Designing a minibinder for the head-tail adaptor protein

The target is the head-tail adaptor protein, with this sequence: MSLIGEMRNRIALQTLSSSTDAGGGKTTSYSTQTTVWAKVVNNSGSESVFGDQLRATNNFTFTIRYLSTLTTAYRISYDSKTFNITGIVDLDEGKRKFQVITATEGVAT

The binder starts as: SELEKVRELMEKASPEFLRLIRELIRALQYYDEYGEDDADEIYKLKDAFAAQFEKEFGEDEDKYAKAFMDYAEEIFREELNQ

Here is the predicted structure of the unmutated complex.
């Protein structure tokens, strides 16, 4: 099965936005910019070359169609969980076909 | 169970949605076998799938979208290989 065929999960790509309320104070919240198809891999319990050294992290990998606006300031909402993006790599080095997102699971707010 | 829910959703799918699903699965099979330079058609069909799924079943059922696609692929892949 091709990589595009493995991209079967829906994930929300979210950014932080702020607004000024009637009292002049600022409020911030995350809003969904787009929802995309992704291949999702949970590395937290995966077999690894390092043996036991990866047990302490809730690391996920999300592979999506290349999105030029994506930055590490985005967060991901998936499966009722929130993820902080730690890295973004162009899978095919400048060919702009796929991006691999590394992320850690955070506490939902 | 998740499988029972997915079967229920499949029974409720409109003829239009079933045609869209078959088109998507056929496009994926062709891409897997021959490898096209441009996957735009598959992405368009995936987006249409997501839109139609939400239209027919609502946003609350989105958590079943992956299982629904997987189930549809199993069923229609056999039919398309006749």
């Amino acid at each position: 099965m091709s990589l595009i065929g493995e991209m079967r999960n829906r994930i929300a790509l979210q950014t932080l936005s702020s607004s000024t309320d009637a009292g002049g104070g600022k409020t911030t919240s995350y809003s969904t910019q787009t929802t995309v198809w992704a291949k999702v891999v949970n590395n937290s319990g995966s077999e690894s070359v390092f043996g036991d050294q990866l047990r302490a992290t809730n690391n996920f990998t999300f592979t999506i169609r290349y999105l030029s606006t994506l930055t590490t300031a985005y967060r991901i909402s998936y499966d009722s969980k929130t993820f902080n993006i730690t890295g973004i790599v162009d899978l095919d080095e400048g060919k702009r076909k796929f991006q691999v997102i590394t992320a850690t699971e955070g506490v939902a707010t | 169970s998740e499988l029972e829910k997915v079967r229920e959703l499949m029974e409720k799918a409109s003829p239009e949605f079933l045609r869209l699903i078959r088109e998507l699965i056929r496009a994926l099979q062709y891409y897997d076998e021959y490898g096209e330079d441009d996957a735009d058609e598959i992405y368009k069909l995936k987006d249409a799938f997501a839109a139609q799924f939400e239209k027919e079943f609502g946003e609350d059922e989105d958590k079943y979208a992956k299982a629904f696609m997987d189930y549809a692929e199993e069923i229609f892949r056999e039919e398309l290989n006749q």

All structures here are computed, and every verdict on binding is a prediction from a modelled interface, not a measurement.

1. What does K46I do to a lysine in the binder's third helix that hydrogen-bonds to the backbone of target Ile4 and Met7 and rests against Ile4 and Trp37? Predicted affinity falls sharply, and the mutant has no reliable placement on the target. Isoleucine cannot make those side-chain hydrogen bonds, and its short, branched shape may fit poorly where a long chain lay.

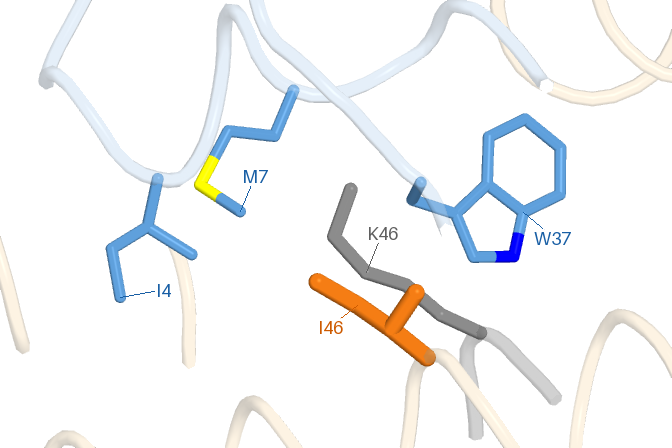
The K46I swap beside target Ile4, Met7 and Trp37, with the old side chain in gray, the new one in orange and target residues in blue. Only one of the repeated predictions is pictured each time, with dashes for its possible hydrogen bonds; the discussion ignores those that don't recur across predictions.

2. How does D40M fare, given that the binder's Asp40 forms a salt bridge with target Arg65? The swap is predicted to diminish binding. Met40 only grazes Arg65, and that slight contact probably cannot make up for the lost charge pair.

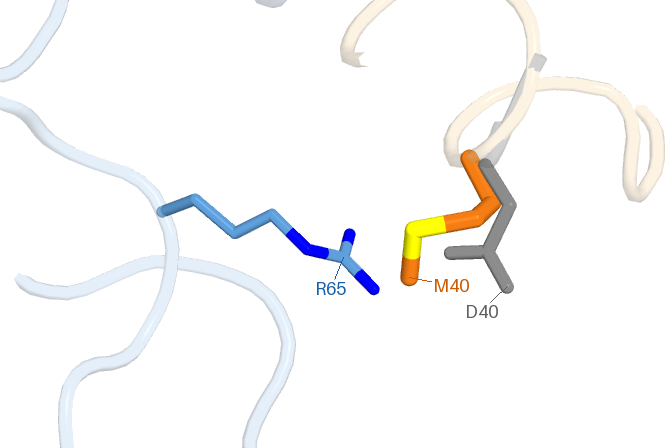
The D40M swap near target Arg65.

3. What comes of F49L+A50Q+K66H, where binder Phe49 and Ala50 lie against target Trp37, and binder Lys66 against target Arg8 and Asn9? Predicted binding is reduced. Gln50 hydrogen-bonds to target Arg10, but Leu49 loses steady contact and His66 keeps only Arg8. Thinner cover around Trp37 could be the cost, though no single swap can be blamed.

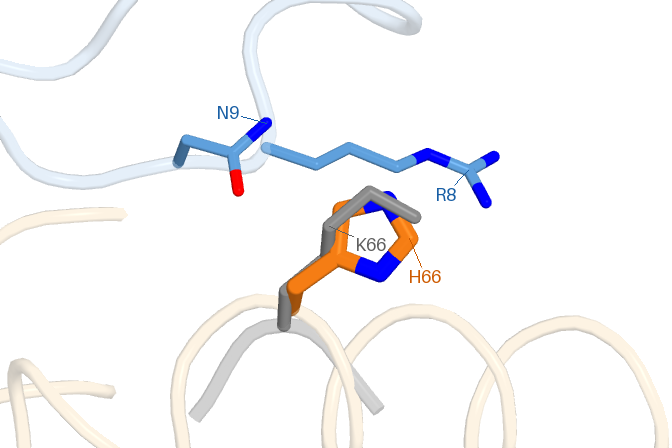
The K66H swap with target Arg8 and Asn9.

4. Does D47E matter, when Asp47 in the binder's third helix merely brushes target Trp37? It is expected to help, and this mutant becomes the best design so far. Glu47 still only brushes the ring, while binder Ala65 now settles against it. The swapped residue's own contacts do not explain the gain.

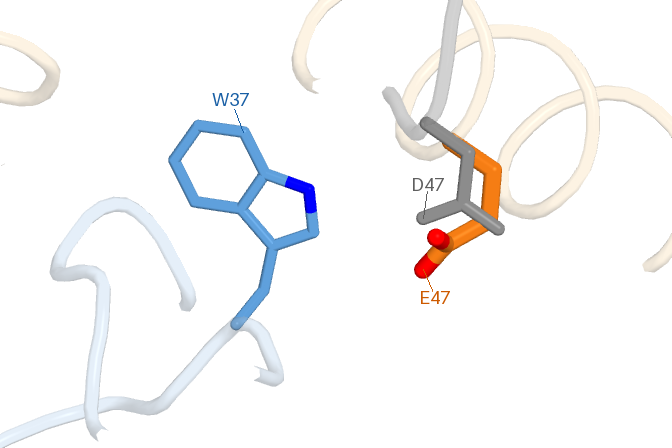
The D47E swap next to target Trp37.

5. What happens with E73Y, which replaces a glutamate in the binder's fourth helix that is salt-bridged to target Arg8? Predicted binding is greatly reduced, and no dependable complex emerges. Tyrosine has no negative charge to offer the arginine, and its bulk may add to the trouble.

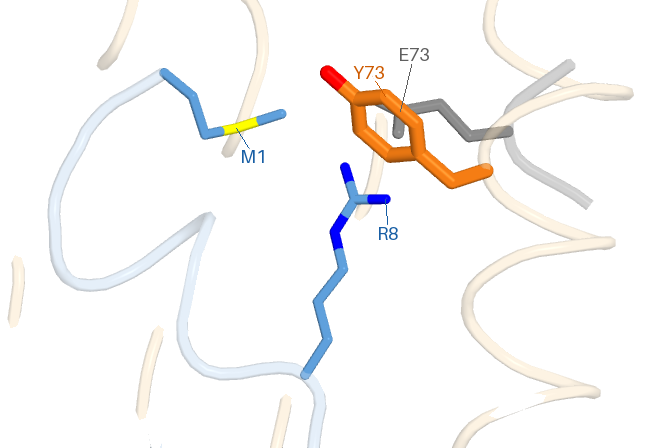
The E73Y swap with target Met1 and Arg8.

6. What about D32E+D70S+E73I? Binder Asp32, in the second helix, touches target Met1 and hydrogen-bonds to Ser2, while binder Asp70 and Glu73 both pair with target Arg8. The combination is expected to hurt badly, and the binder's position becomes uncertain. Removing both of Arg8's acidic partners is a likely cause, although the three swaps are tested together.

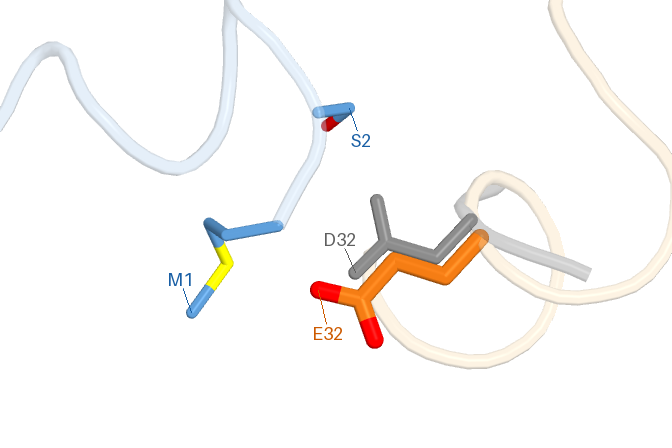
The D32E swap with target Met1 and Ser2.

7. How does the binder respond to D32N, at the aspartate that touches target Met1 and hydrogen-bonds to both the side chain and backbone of Ser2? Predicted affinity falls. Asn32 keeps one bond to Ser2 but loses the backbone bond and the Met1 contact. With the two residues so close in size, this suggests that a carboxylate holds the start of the target chain better than an amide does.

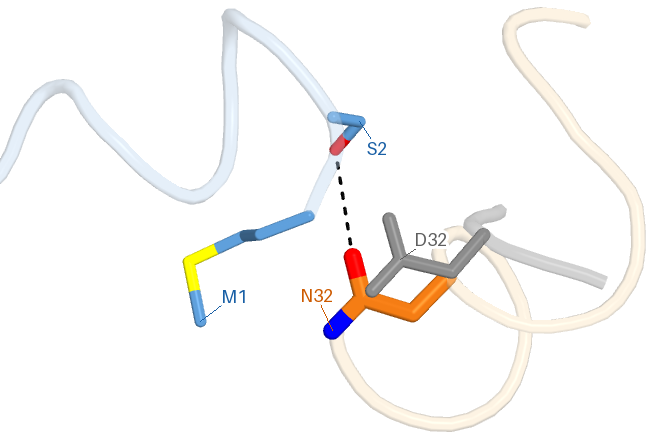
The D32N swap beside target Met1 and Ser2.

8. What is the effect of K66L on the fourth-helix binder lysine that lies along target Arg8 and Asn9? It is predicted to diminish binding severely, leaving no trustworthy arrangement of the two chains. Lysine's long, flexible chain and polar tip may suit this polar patch better than a branched, greasy group.

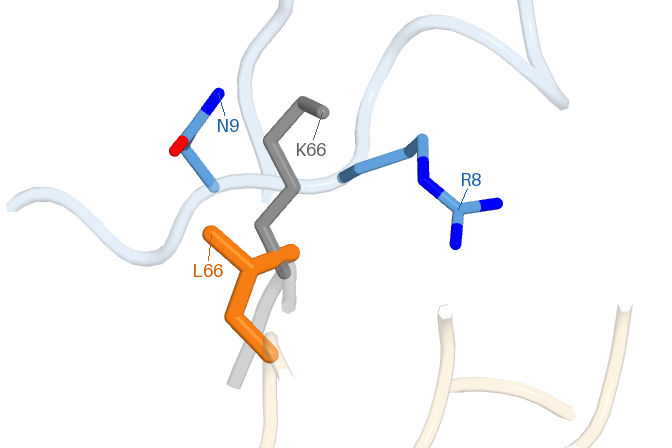
The K66L swap near target Arg8 and Asn9.

9. Where does E73P lead, at the binder glutamate paired with target Arg8? Predicted binding is reduced. Pro73 has no lasting contact with the target, binder Lys66 slips off Arg8, and binder Met69 leaves target Trp37, though binder Tyr43 picks up that tryptophan. The missing salt bridge probably matters, and proline may also disturb the helix.

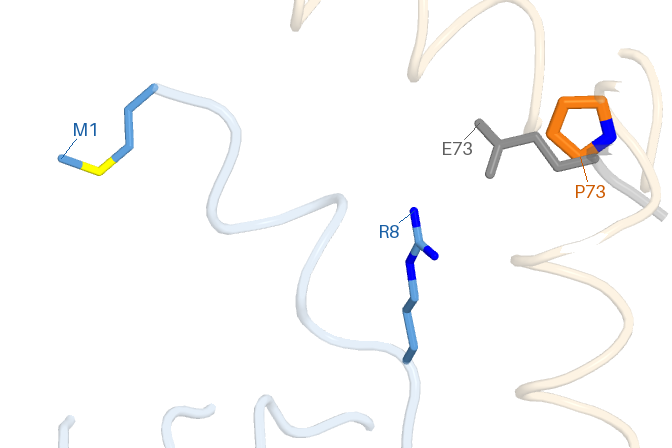
The E73P swap with target Met1 and Arg8.

10. What follows from K46E, which reverses the charge of the binder lysine bonded to the backbone of target Ile4 and Met7? The swap is expected to hurt. The binder shifts, Glu46 touches only target Trp37, and binder Tyr31 and Asp32 lose contacts at the start of the target chain. Glutamate cannot donate hydrogen bonds to backbone carbonyls and is probably unwelcome beside hydrophobic side chains.

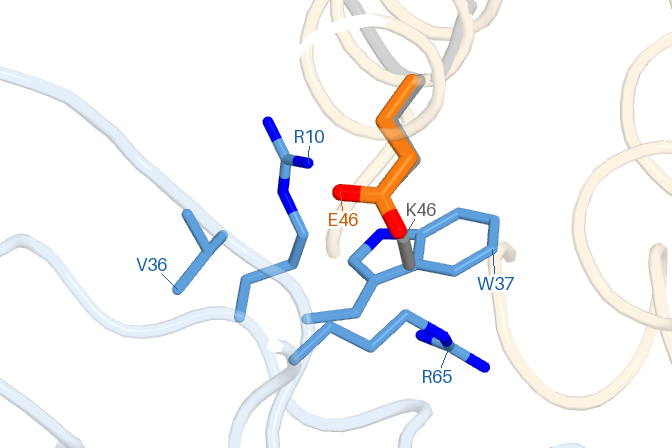
The K46E swap, with the old binder laid onto the new pose, and target Arg10, Val36, Trp37 and Arg65.

11. How does I42V+Y43F+D62A turn out? Binder Ile42 touches target Ile4, binder Tyr43 lies against Ile4 and Arg65, and binder Asp62 skims target Arg10 and Thr35. Predicted affinity falls. Val42 keeps Ile4 and Phe43 also reaches target Met7 and Phe98, but Ala62 makes no steady contact and binder Lys46 lets go of Ile4. Looser packing around Ile4 may be responsible, but the swaps cannot be judged separately.

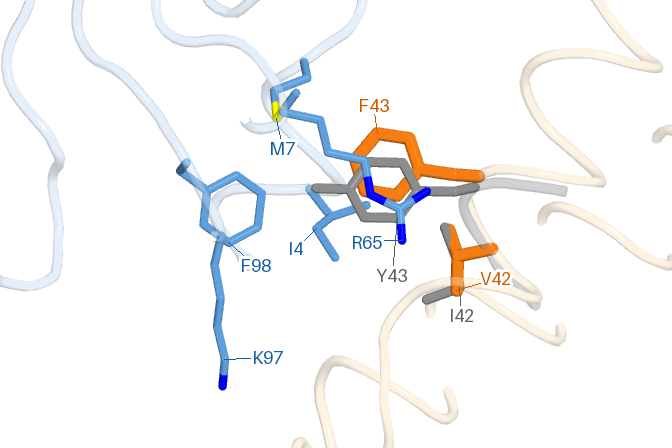
The Y43F and I42V swaps among target Ile4, Met7, Arg65, Lys97 and Phe98.

12. What does A50F do where a small binder alanine sits against target Trp37? Predicted binding drops steeply, and the model cannot place the binder with confidence. The third helix probably passes too close to the tryptophan to leave room for another ring.

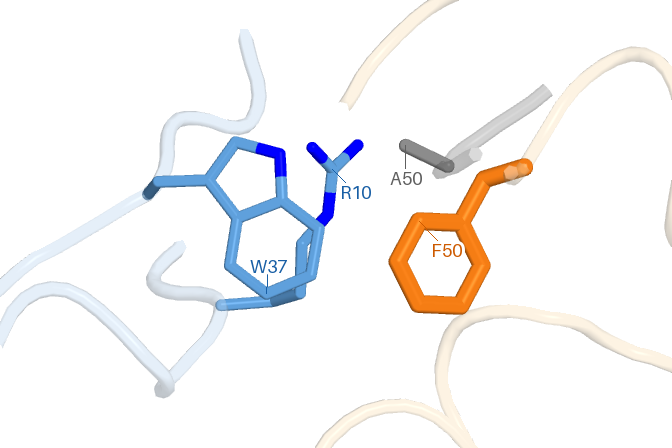
The A50F swap with target Arg10 and Trp37.

13. And A65V, at the alanine in the binder's fourth helix that also touches target Trp37? It is predicted to boost binding, so it joins D47E in the best design so far. Val65 contacts both Trp37 and target Arg10, while binder Glu47 gains a salt bridge to Arg10 and binder Ala50 meets the same arginine. Two extra methyl groups seem to fill a gap and may help hold Arg10 in place.

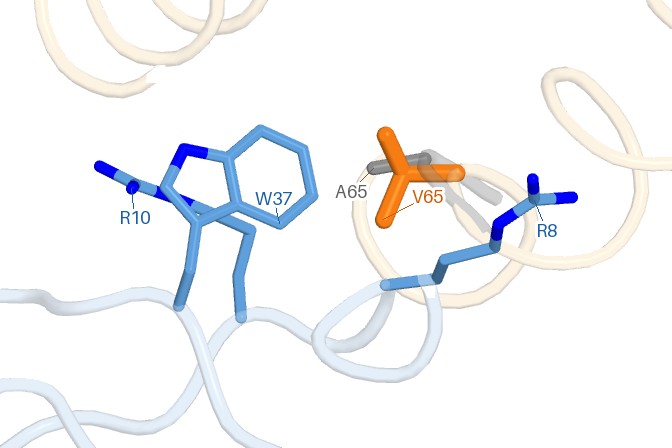
The A65V swap with target Arg8, Arg10 and Trp37.

14. What results from D32W, at the binder aspartate that holds target Met1 and Ser2? Predicted affinity plunges, with no credible bound structure. Tryptophan lacks the carboxylate that accepted hydrogen bonds from Ser2, and it may crowd the site as well.

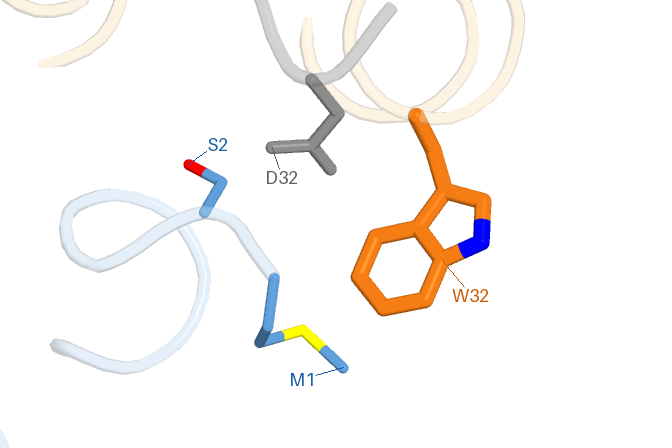
The D32W swap near target Met1 and Ser2.

15. How does V65D affect the binder valine lodged against target Arg10 and Trp37? It is expected to hurt a great deal, and no convincing complex forms in the model. Despite the nearby arginine, this spot appears to favor nonpolar packing, and burying a charge against the tryptophan is probably costly.

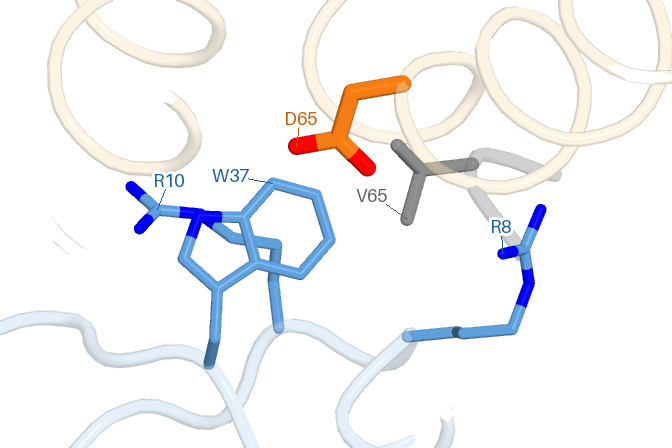
The V65D swap among target Arg8, Arg10 and Trp37.

16. What does D32E+Y43F+K46M bring? Binder Asp32 holds target Met1 and Ser2, binder Tyr43 covers target Ile4, Met7 and Arg65, and binder Lys46 contacts target Ile4, Met7 and Trp37. Predicted binding is essentially unchanged, and the mutant is not carried forward. Glu32 preserves the bonds to Ser2, Phe43 adds target Phe98, and Met46 holds only Trp37. Gains and losses may cancel, but in this company the lysine's side-chain hydrogen bonds seem dispensable.

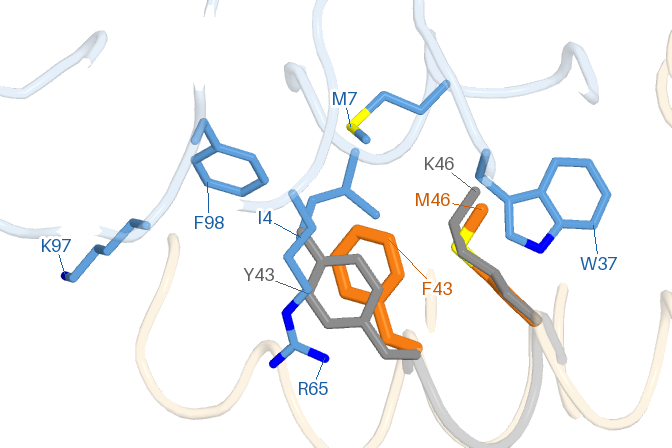
The Y43F and K46M swaps with target Ile4, Met7, Trp37, Arg65, Lys97 and Phe98.

17. What happens with I25L+K46M+M69Y? Binder Ile25 has no steady target contact, binder Lys46 engages target Ile4, Met7 and Trp37, and binder Met69 touches target Arg8 and Trp37. Predicted binding is improved, and all three swaps are kept. Leu25 stays off the interface, Met46 nestles against Ile4, Met7 and Trp37, and Tyr69 retains both partners. Binder Tyr43 now touches Trp37 and hydrogen-bonds to its backbone, while binder Val65 leaves it. Unbranched methionine may fit where isoleucine did not, though no one swap can take the credit.

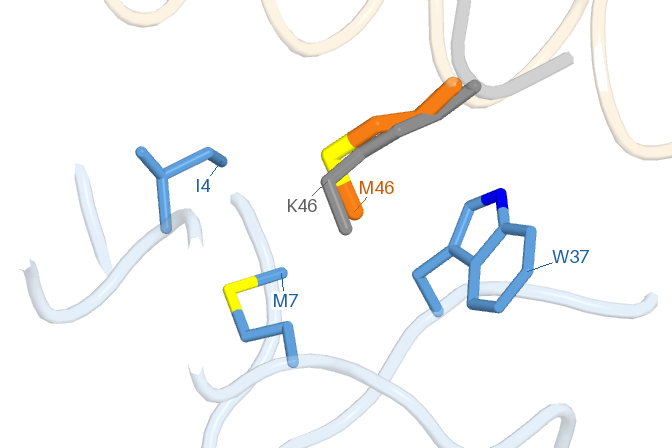
The K46M swap with target Ile4, Met7 and Trp37.

The best design overall carries I25L+K46M+D47E+A65V+M69Y. It has a confidently modelled interface and is predicted to bind far better than the start: SELEKVRELMEKASPEFLRLIRELLRALQYYDEYGEDDADEIYKLMEAFAAQFEKEFGEDEDKYVKAFYDYAEEIFREELNQ

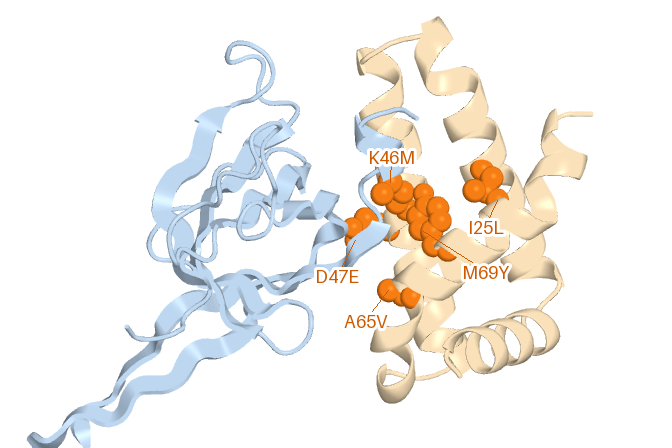
The whole final complex, with the target in pale blue, the binder in pale orange and the side chains that differ from the start as orange spheres.

What does this target want from a binder? The predictions favor close, largely nonpolar packing around target Ile4 and Trp37. Binder Leu28, Tyr31 and Ile42 cover Ile4, Phe49, Ala50 and Tyr69 surround Trp37, and Tyr43 and Met46 reach both. Position 46 does best with a long, unbranched methionine or lysine, position 50 with a small residue, and position 65 with a compact hydrophobic one such as valine.

Around that core, the predictions favor acids facing the target's positive charges: binder Asp40 with Arg65, Glu47 with Arg10, Asp70 and Glu73 with Arg8, and, in the final model, Asp37 with Lys97. They also favor keeping binder Lys66 along target Arg8 and Asn9, and an acid at binder position 32, although Asp32 is not among the final model's contacts.

The changes expected to hurt include removing the acid at binder position 32, 40 or 73, and placing isoleucine or glutamate at 46, a bulky ring at 50, aspartate at 65 or leucine at 66.